Substitutions in a nanobody designed against a YciI family protein

Target, a YciI family protein from Acidobacteriaceae: MSSSSPKRPDVPRNLKPYFLCLLKKGPRWNITEGNEDLMPKYLAWLRSETEARRILFAGPVTDRGDIIGIAVLAADTADEASAIADANPGIESGHFLAELHPCFLPALDGVKVEY

Starting nanobody (VHH): QVQLVESGGGLAKPGGSLRLSCVATGTLYNLISMGWYRQAPGKDRELVAEILLFNYIKYADSVKGRFTISRDDAKNAVYLQMSDLKSEDTAVYYCNIKLGPSSSRGSEPIDYWGQGTRVTVSS

Backbone model:
């Protein structure tokens, strides 16, 4: 038996803690009254959080299931992650629900997105 | 390939109602929006109602409170319930479906349009 020639580790190095946010349908998903400005407000929030690098990237999920979007949050604690998610205007209005999961990912320092 | 079939247009009296239907054939990959536009004689095509990602719904100001858009994902259908019809609602109504890019490498969003269904509101 011989090992691989490359000196790659058996597991990835440089995994860092992040939070995976699953955006799901909220209790007011089908309510349009009072949500006429939802998308502009959501995009403004997303741009602000991305510029602050509290959100690294986000996007809709397009398979038409109960998970409608994802985001990766640069937060050190669950409370910090919740504070980012709770500031989402769609969460406040009940249009969305956020489900937060701590996770490990390769370092995302170099990922830059604009919305 | 996607084809759109509209139905439900016709003649209505002021204050009346009509329900437009649009059914898409084919596979709807990466659906961005489904909606309705209209074009009256001598005027530009204008948005009437649209369901976007996140179930975000937009209406033209002129139809708010009178028209309701809805969709049925199992049937690949979008509907426009038109109530309290006015003569200025007279137009050809077009179904529109927008799909996002099919590839992360160089493809473009795609718009599909129906052939239109005529709505005439007259006393």
């Amino acid at each position: 038996m011989s090992s691989s020639s490359p000196k790659r580790p058996d597991v990835p190095r440089n995994l860092k803690p992040y939070f995976l946010c699953l955006l799901k349908k909220g209790p007011r998903w089908n309510i349009t009254e009072g949500n006429e400005d939802l998308m502009p407000k959501y995009l403004a929030w997303l741009r602000s959080e991305t510029e602050a690098r509290r959100i690294l990237f986000a996007g809709p999920v397009t398979d038409r299931g109960d998970i409608i979007g994802i985001a990766v949050l640069a937060a050190d604690t669950a409370d910090e992650a919740s504070a980012i998610a709770d500031a989402n205007p769609g969460i406040e209005s009940g249009h969305f629900l956020a489900e937060l999961h701590p996770c490990f990912l390769p370092a995302l320092d170099g990922v830059k997105v604009e919305y | 390939q996607v084809q759109l079939v509209e139905s439900g247009g016709g003649l209505a009296k002021p204050g009346g109602s009509l329900r437009l239907s649009c059914v898409a054939t084919g596979t709807l990959y990466n659906l961005i929006s489904m909606g309705w536009y209209r074009q009256a004689p001598g005027k530009d095509r204008e948005l009437v109602a649209e369901i976007l990602l996140f179930n975000y719904i937009k209406y033209a100001d002129s139809v708010k409170g009178r028209f309701t858009i809805s969709r049925d994902d199992a049937k690949n259908a979008v509907y426009l319930q038109m109530s309290d019809l006015k003569s200025e609602d007279t137009a050809v109504y077009y179904c529109n479906i927008k799909l996002g890019p099919s590839s992360s490498r160089g493809s473009e969003p795609i718009d599909y349009w129906g052939q239109g269904t005529r709505v005439t509101v007259s006393s």

Numbering ran sequentially along each chain and followed no antibody scheme. The structures and outcomes here were all computed, and none was measured in an assay.

The site included a largely hydrophobic patch formed by target Leu23, Met39, Tyr42, Pro60, Ile68 and Phe96, bordered by more polar loops. Binder Phe54, in CDR2, packed into this patch. Its CDR2 neighbors Leu53, Asn55, Tyr56 and Ile57 met target Pro60, Trp29, Met39 and Thr32, respectively. Binder Asn30, in CDR1, hydrogen-bonded to target Thr62, and the framework reached target Arg64. Each variant was compared with the baseline, the best design up to that point.

Variant 1. In this model, N55Q/Y56R appeared to leave the nanobody far worse at binding. Binder Asn55 had hydrogen-bonded to target Asn30 and the Trp29 backbone, while binder Tyr56 had bonded to the target Glu36 backbone and packed on Met39. The variant could not be placed reliably. A longer amide may have overshot its partners, or a charge may have suited the Met39 surface poorly.

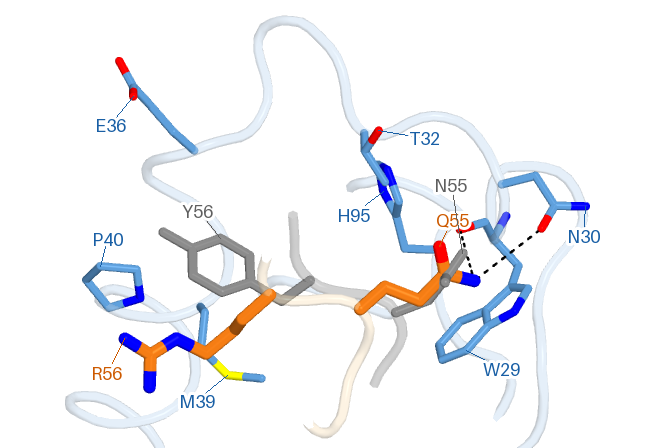
N55Q/Y56R near target Trp29, Asn30, Glu36 and Met39, with old side chains gray, new ones orange and target residues blue. Dashes in these pictures mark polar contacts in a single prediction; only those that persist from model to model count as bonds in the text.

Variant 2. The predicted effect of L53I/Y56F was stronger binding. Binder Ile53 kept the contact with target Pro60. Phe56, lacking a hydroxyl, gave up the bond to the target Glu36 backbone and packed against Leu38, Met39, Tyr42 and Phe96. A nonpolar ring settling among hydrophobic residues was the plausible cause, although Ile53 may have contributed. This became the baseline.

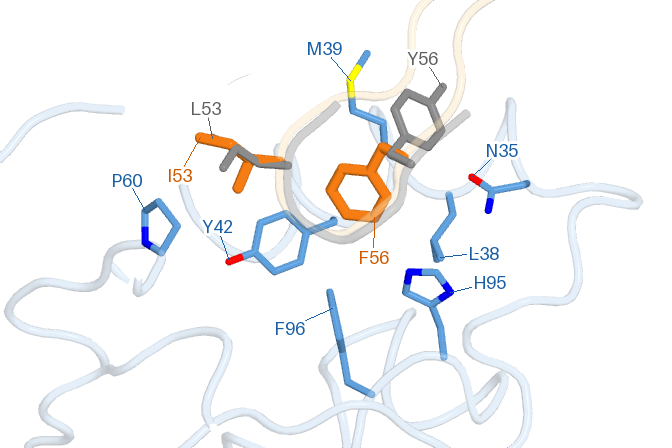
Y56F and L53I with target Leu38, Met39, Tyr42, Pro60 and Phe96.

Variant 3. Predicted affinity for N55D/I57M was severely compromised. Binder Asp55 still packed and hydrogen-bonded at target Trp29, but no longer to its backbone, probably because a carboxylate cannot donate a hydrogen bond as an amide can. Met57 stayed against target Thr32, and both binder positions lost backbone bonds to target Asn35.

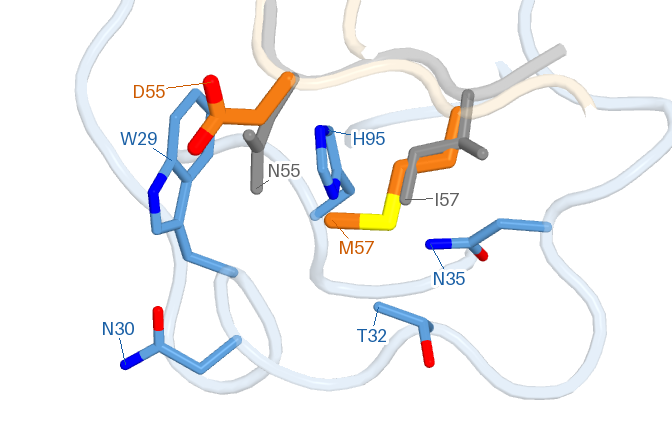
N55D/I57M beside target Trp29, Thr32 and Asn35.

Variant 4. F54Y/Y59T was computed to be favorable. Binder Tyr54 kept the ring's packing and its backbone bond to target His95, and added a hydrogen bond to the target Gly59 backbone. At the end of CDR2, Thr59 replaced packing on target Glu36 with hydrogen bonding. Both hydroxyls seemed to have found partners, so either could explain the gain. The pair joined the baseline.

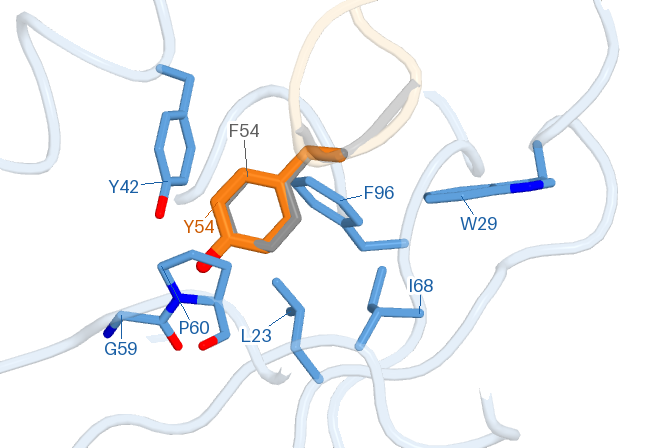
F54Y among target Leu23, Tyr42, Gly59, Pro60, Ile68 and Phe96.

Variant 5. L28T/F56W appeared to make the modelled nanobody worse at binding. In CDR1, Thr28 gained a hydrogen bond to target Arg64, while binder Asn30 lost its bond to target Thr62. Trp56 left target Leu38, Tyr42 and Phe96, packing on Met39 and Pro40 and bonding to the Glu36 backbone. The indole may have been too large or too polar for the phenyl ring's place.

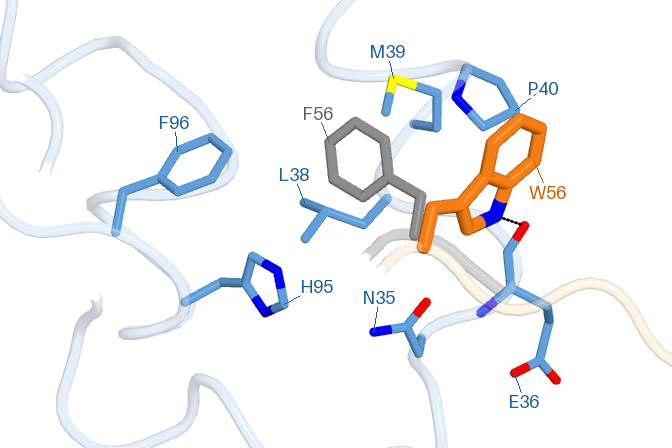
F56W with target Glu36, Leu38, Met39, Pro40 and Phe96.

Variant 6. Binding was expected to be much weaker with F56Y/T59Y/S104P/D111N. Binder Tyr56 returned to the target Glu36 backbone at the expense of the wider hydrophobic packing. Tyr59 made no lasting contact, and binder Tyr54 lost its bond to target Gly59. CDR3 positions 104 and 111 had no stable target contact before or after, which pointed toward the two CDR2 reversions.

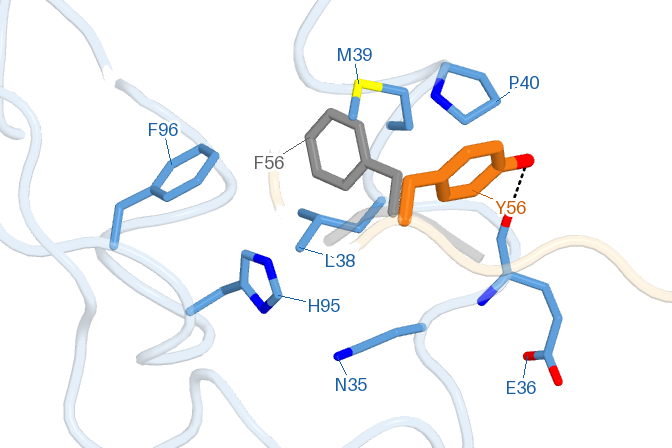
F56Y near target Glu36, Leu38, Met39 and Pro40.

Variant 7. With Y54D/F56W, computed affinity fell sharply. No dependable pose emerged. Asp54 replaced the binder ring that had filled the hydrophobic patch with a short, charged group, which would be costly to bury. Trp56 had already accompanied a decline in variant 5 and may have added to this one.

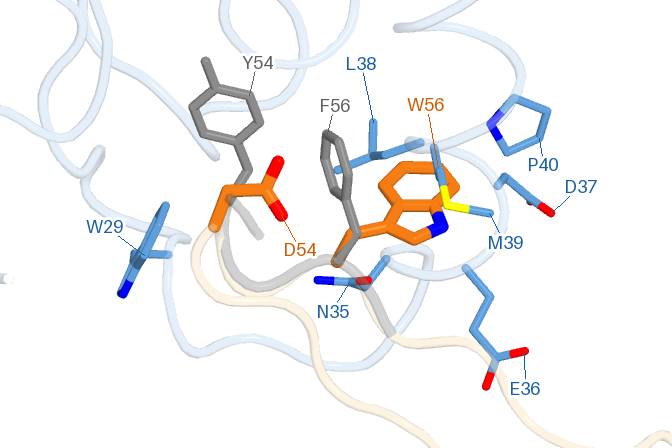
Y54D/F56W laid onto the earlier design's pose, near target Trp29, Glu36, Leu38 and Met39.

Variant 8. The prediction for I57H/K58N was unfavorable. Binder Ile57 had packed on target Asn35 and Glu36, whereas His57 rested only on Thr32. Asn58 lost the faint contact that Lys58 had with target Glu36, and binder Thr59 lost its hydrogen bonds to the same residue. The imidazole, or the removal of a positive charge near the glutamate, may have loosened this edge.

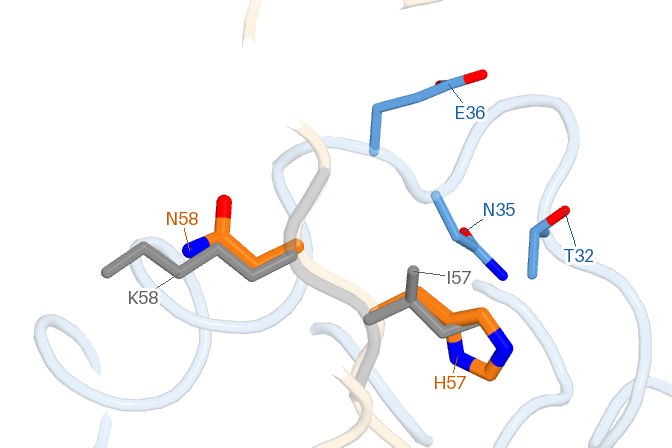
I57H/K58N beside target Thr32, Asn35 and Glu36.

Variant 9. In this model, L28P/F56Y/I57T/T59L left the nanobody much worse at binding. Binder Pro28 and Thr57 gained hydrogen bonds with target Arg64 and Thr32, respectively. However, Tyr56 again shifted toward target Glu36, Leu59 could not replace threonine's bonds to that residue, and binder Tyr54 lost target Leu23. The new peripheral bonds apparently did not offset these losses.

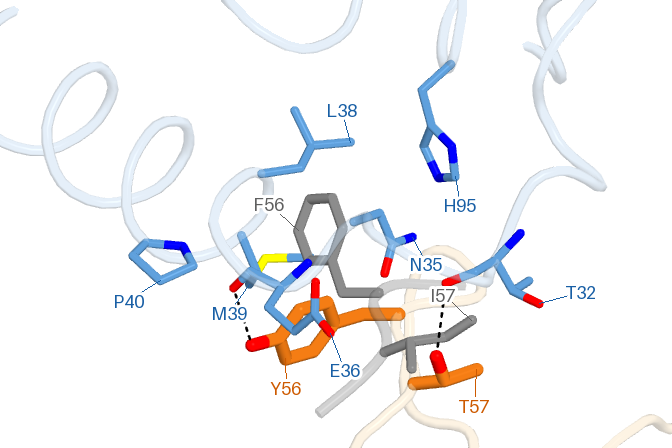
F56Y and I57T with target Thr32, Asn35, Glu36 and Met39.

Variant 10. The predicted effect of I53D/Y54R was far weaker binding. The complex could not be modelled with confidence. Binder Ile53 had covered target Pro60, and Tyr54 had filled the patch beside it. Two charges facing this nonpolar surface would probably shed water with little in return.

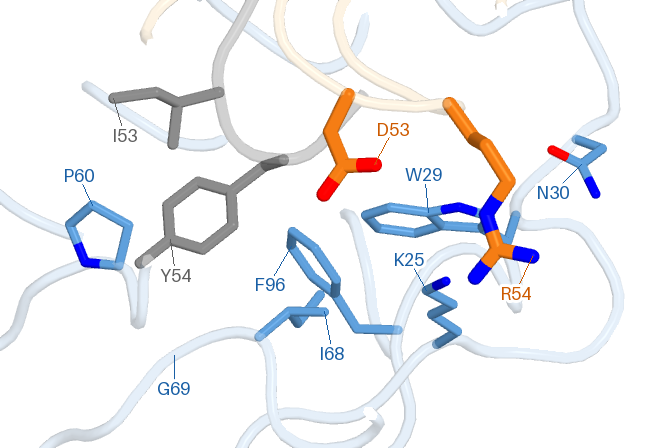
Y54R and I53D laid onto the earlier design's pose, near target Lys25, Pro60, Ile68 and Phe96.

Variant 11. Predicted affinity for N55I/F56T was heavily compromised. The pose was again uncertain. Binder Ile55 had no side-chain donor for the target Trp29 backbone, and Thr56 was presumably too small to span target Leu38, Met39, Tyr42 and Phe96.

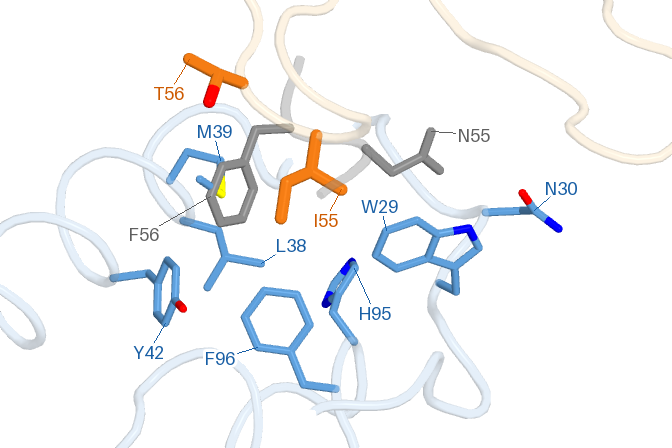
N55I/F56T with target Trp29, Leu38, Met39, Tyr42 and Phe96.

Variant 12. I53V/I57V/S104P/D111Y came out as favorable in the prediction. Binder Val53 kept target Pro60, and Val57 packed on target Thr32 and Glu36 in place of Asn35 and Glu36. Binder Leu28 and framework Thr68 gained packing on target Arg64 and Glu33, respectively, although several backbone bonds were lost. Neither CDR3 substitution held a target contact. The smaller valines may have let the loop reseat, but the contacts did not clearly explain the gain. All four entered the baseline.

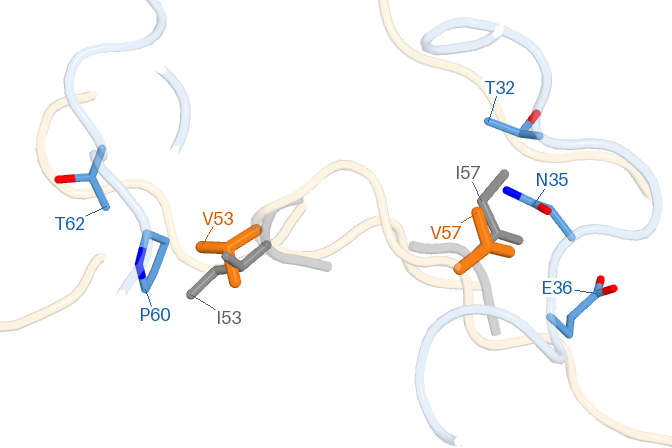
I57V and I53V with target Thr32, Asn35, Glu36 and Pro60.

Variant 13. N30L/N55W appeared to leave the modelled nanobody far poorer at binding. No reliable placement was found. The substitutions removed the binder amides that had bonded to target Thr62 and the Trp29 backbone, and the bulky Trp55 may also have crowded that loop.

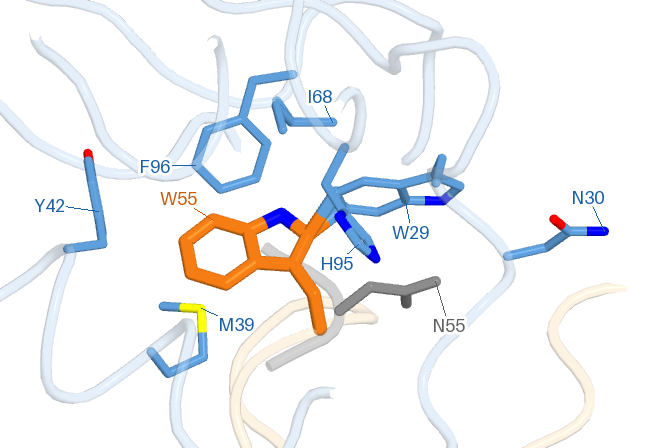
N55W near target Trp29, Asn30 and His95.

Variant 14. Much weaker binding was expected from N30K/Y54I/K58H/T59S. Binder Ile54 still reached target Pro60 and Phe96 but lost Leu23, Tyr42, Ile68 and the Gly59 bond, suggesting that hydrophobicity without a ring's reach was insufficient. Binder Lys30 only grazed target Thr62, and His58 lost the packing that Lys58 had acquired on target Met39. Ser59 preserved hydrogen bonding to target Glu36.

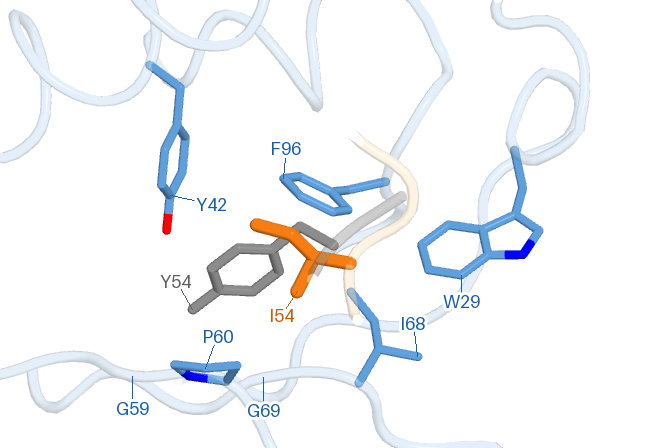
Y54I among target Tyr42, Gly59, Pro60, Ile68 and Phe96.

Variant 15. Computed affinity for L28A/L31I/F56H/T59F dropped steeply. Binder His56 packed only on target Glu36 and Met39, the same edge that the other rings with polar groups had favored. Phe59 lost the hydrogen bond to target Glu36. In CDR1, Ile31 took over packing on target Arg64 as Ala28 withdrew, and binder Asn30 lost its bond to target Thr62.

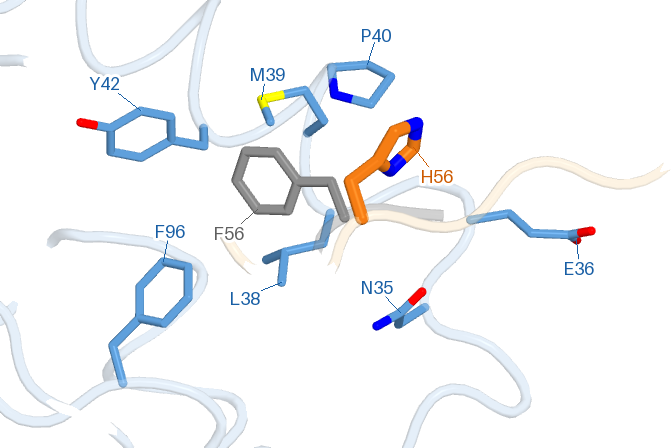
F56H with target Glu36, Leu38, Met39, Tyr42 and Phe96.

Variant 16. Y54H/F56Y/V57G/T59S was predicted to be strongly unfavorable. It yielded no trustworthy pose. Both central binder rings became more polar, and Gly57 removed the side chain that had met target Thr32 and Glu36. These changes seemed likelier causes than Ser59, which had kept its hydrogen bonding in variant 14.

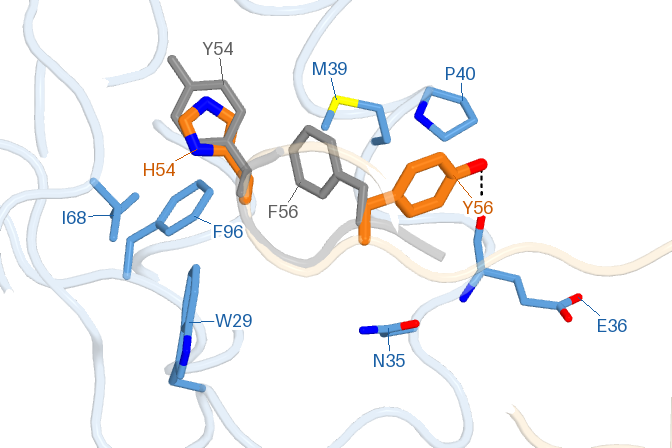
Y54H and F56Y near target Glu36, Met39, Ile68 and Phe96.

The best design was variant 12, carrying L53V/F54Y/Y56F/I57V/Y59T/S104P/D111Y relative to the start. It had a confidently modelled interface and was predicted to bind far better than the starting nanobody.

Final sequence: QVQLVESGGGLAKPGGSLRLSCVATGTLYNLISMGWYRQAPGKDRELVAEILVYNFVKTADSVKGRFTISRDDAKNAVYLQMSDLKSEDTAVYYCNIKLGPSSPRGSEPIYYWGQGTRVTVSS

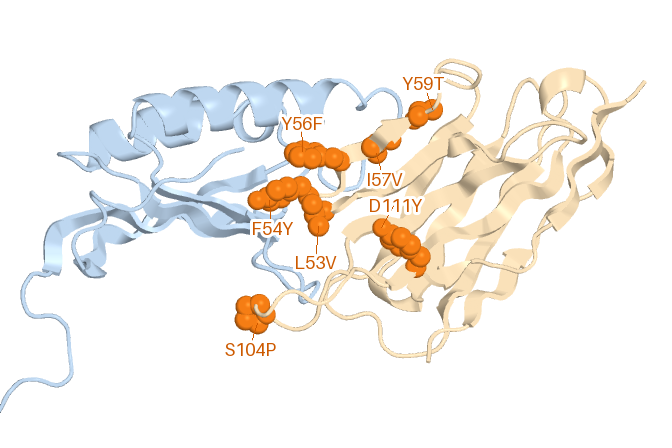
The final complex, with the target pale blue, the binder pale orange and side chains that differ from the start shown as orange spheres.

The predictions favored an interface carried by two CDR2 rings, although no substitution was tested alone. Binder position 54 suited tyrosine, which filled the target patch of Leu23, Tyr42, Pro60, Ile68 and Phe96 and bonded to the Gly59 backbone. Position 56 suited phenylalanine, the only residue tried there that was seen to span target Leu38, Met39, Tyr42 and Phe96.

Around these rings, the models favored binder Asn55 bonding to the target Trp29 backbone, binder Asn30 bonding to target Thr62, compact aliphatic residues at 53 and 57, and a small hydroxyl-bearing residue at 59 facing target Glu36. They disfavored designs with charges at 53 to 56, smaller side chains at 54, polar groups at 56, replacements for Asn55, or bulky residues at 59. New hydrogen bonds at the rim did not compensate in designs that lost the central hydrophobic packing.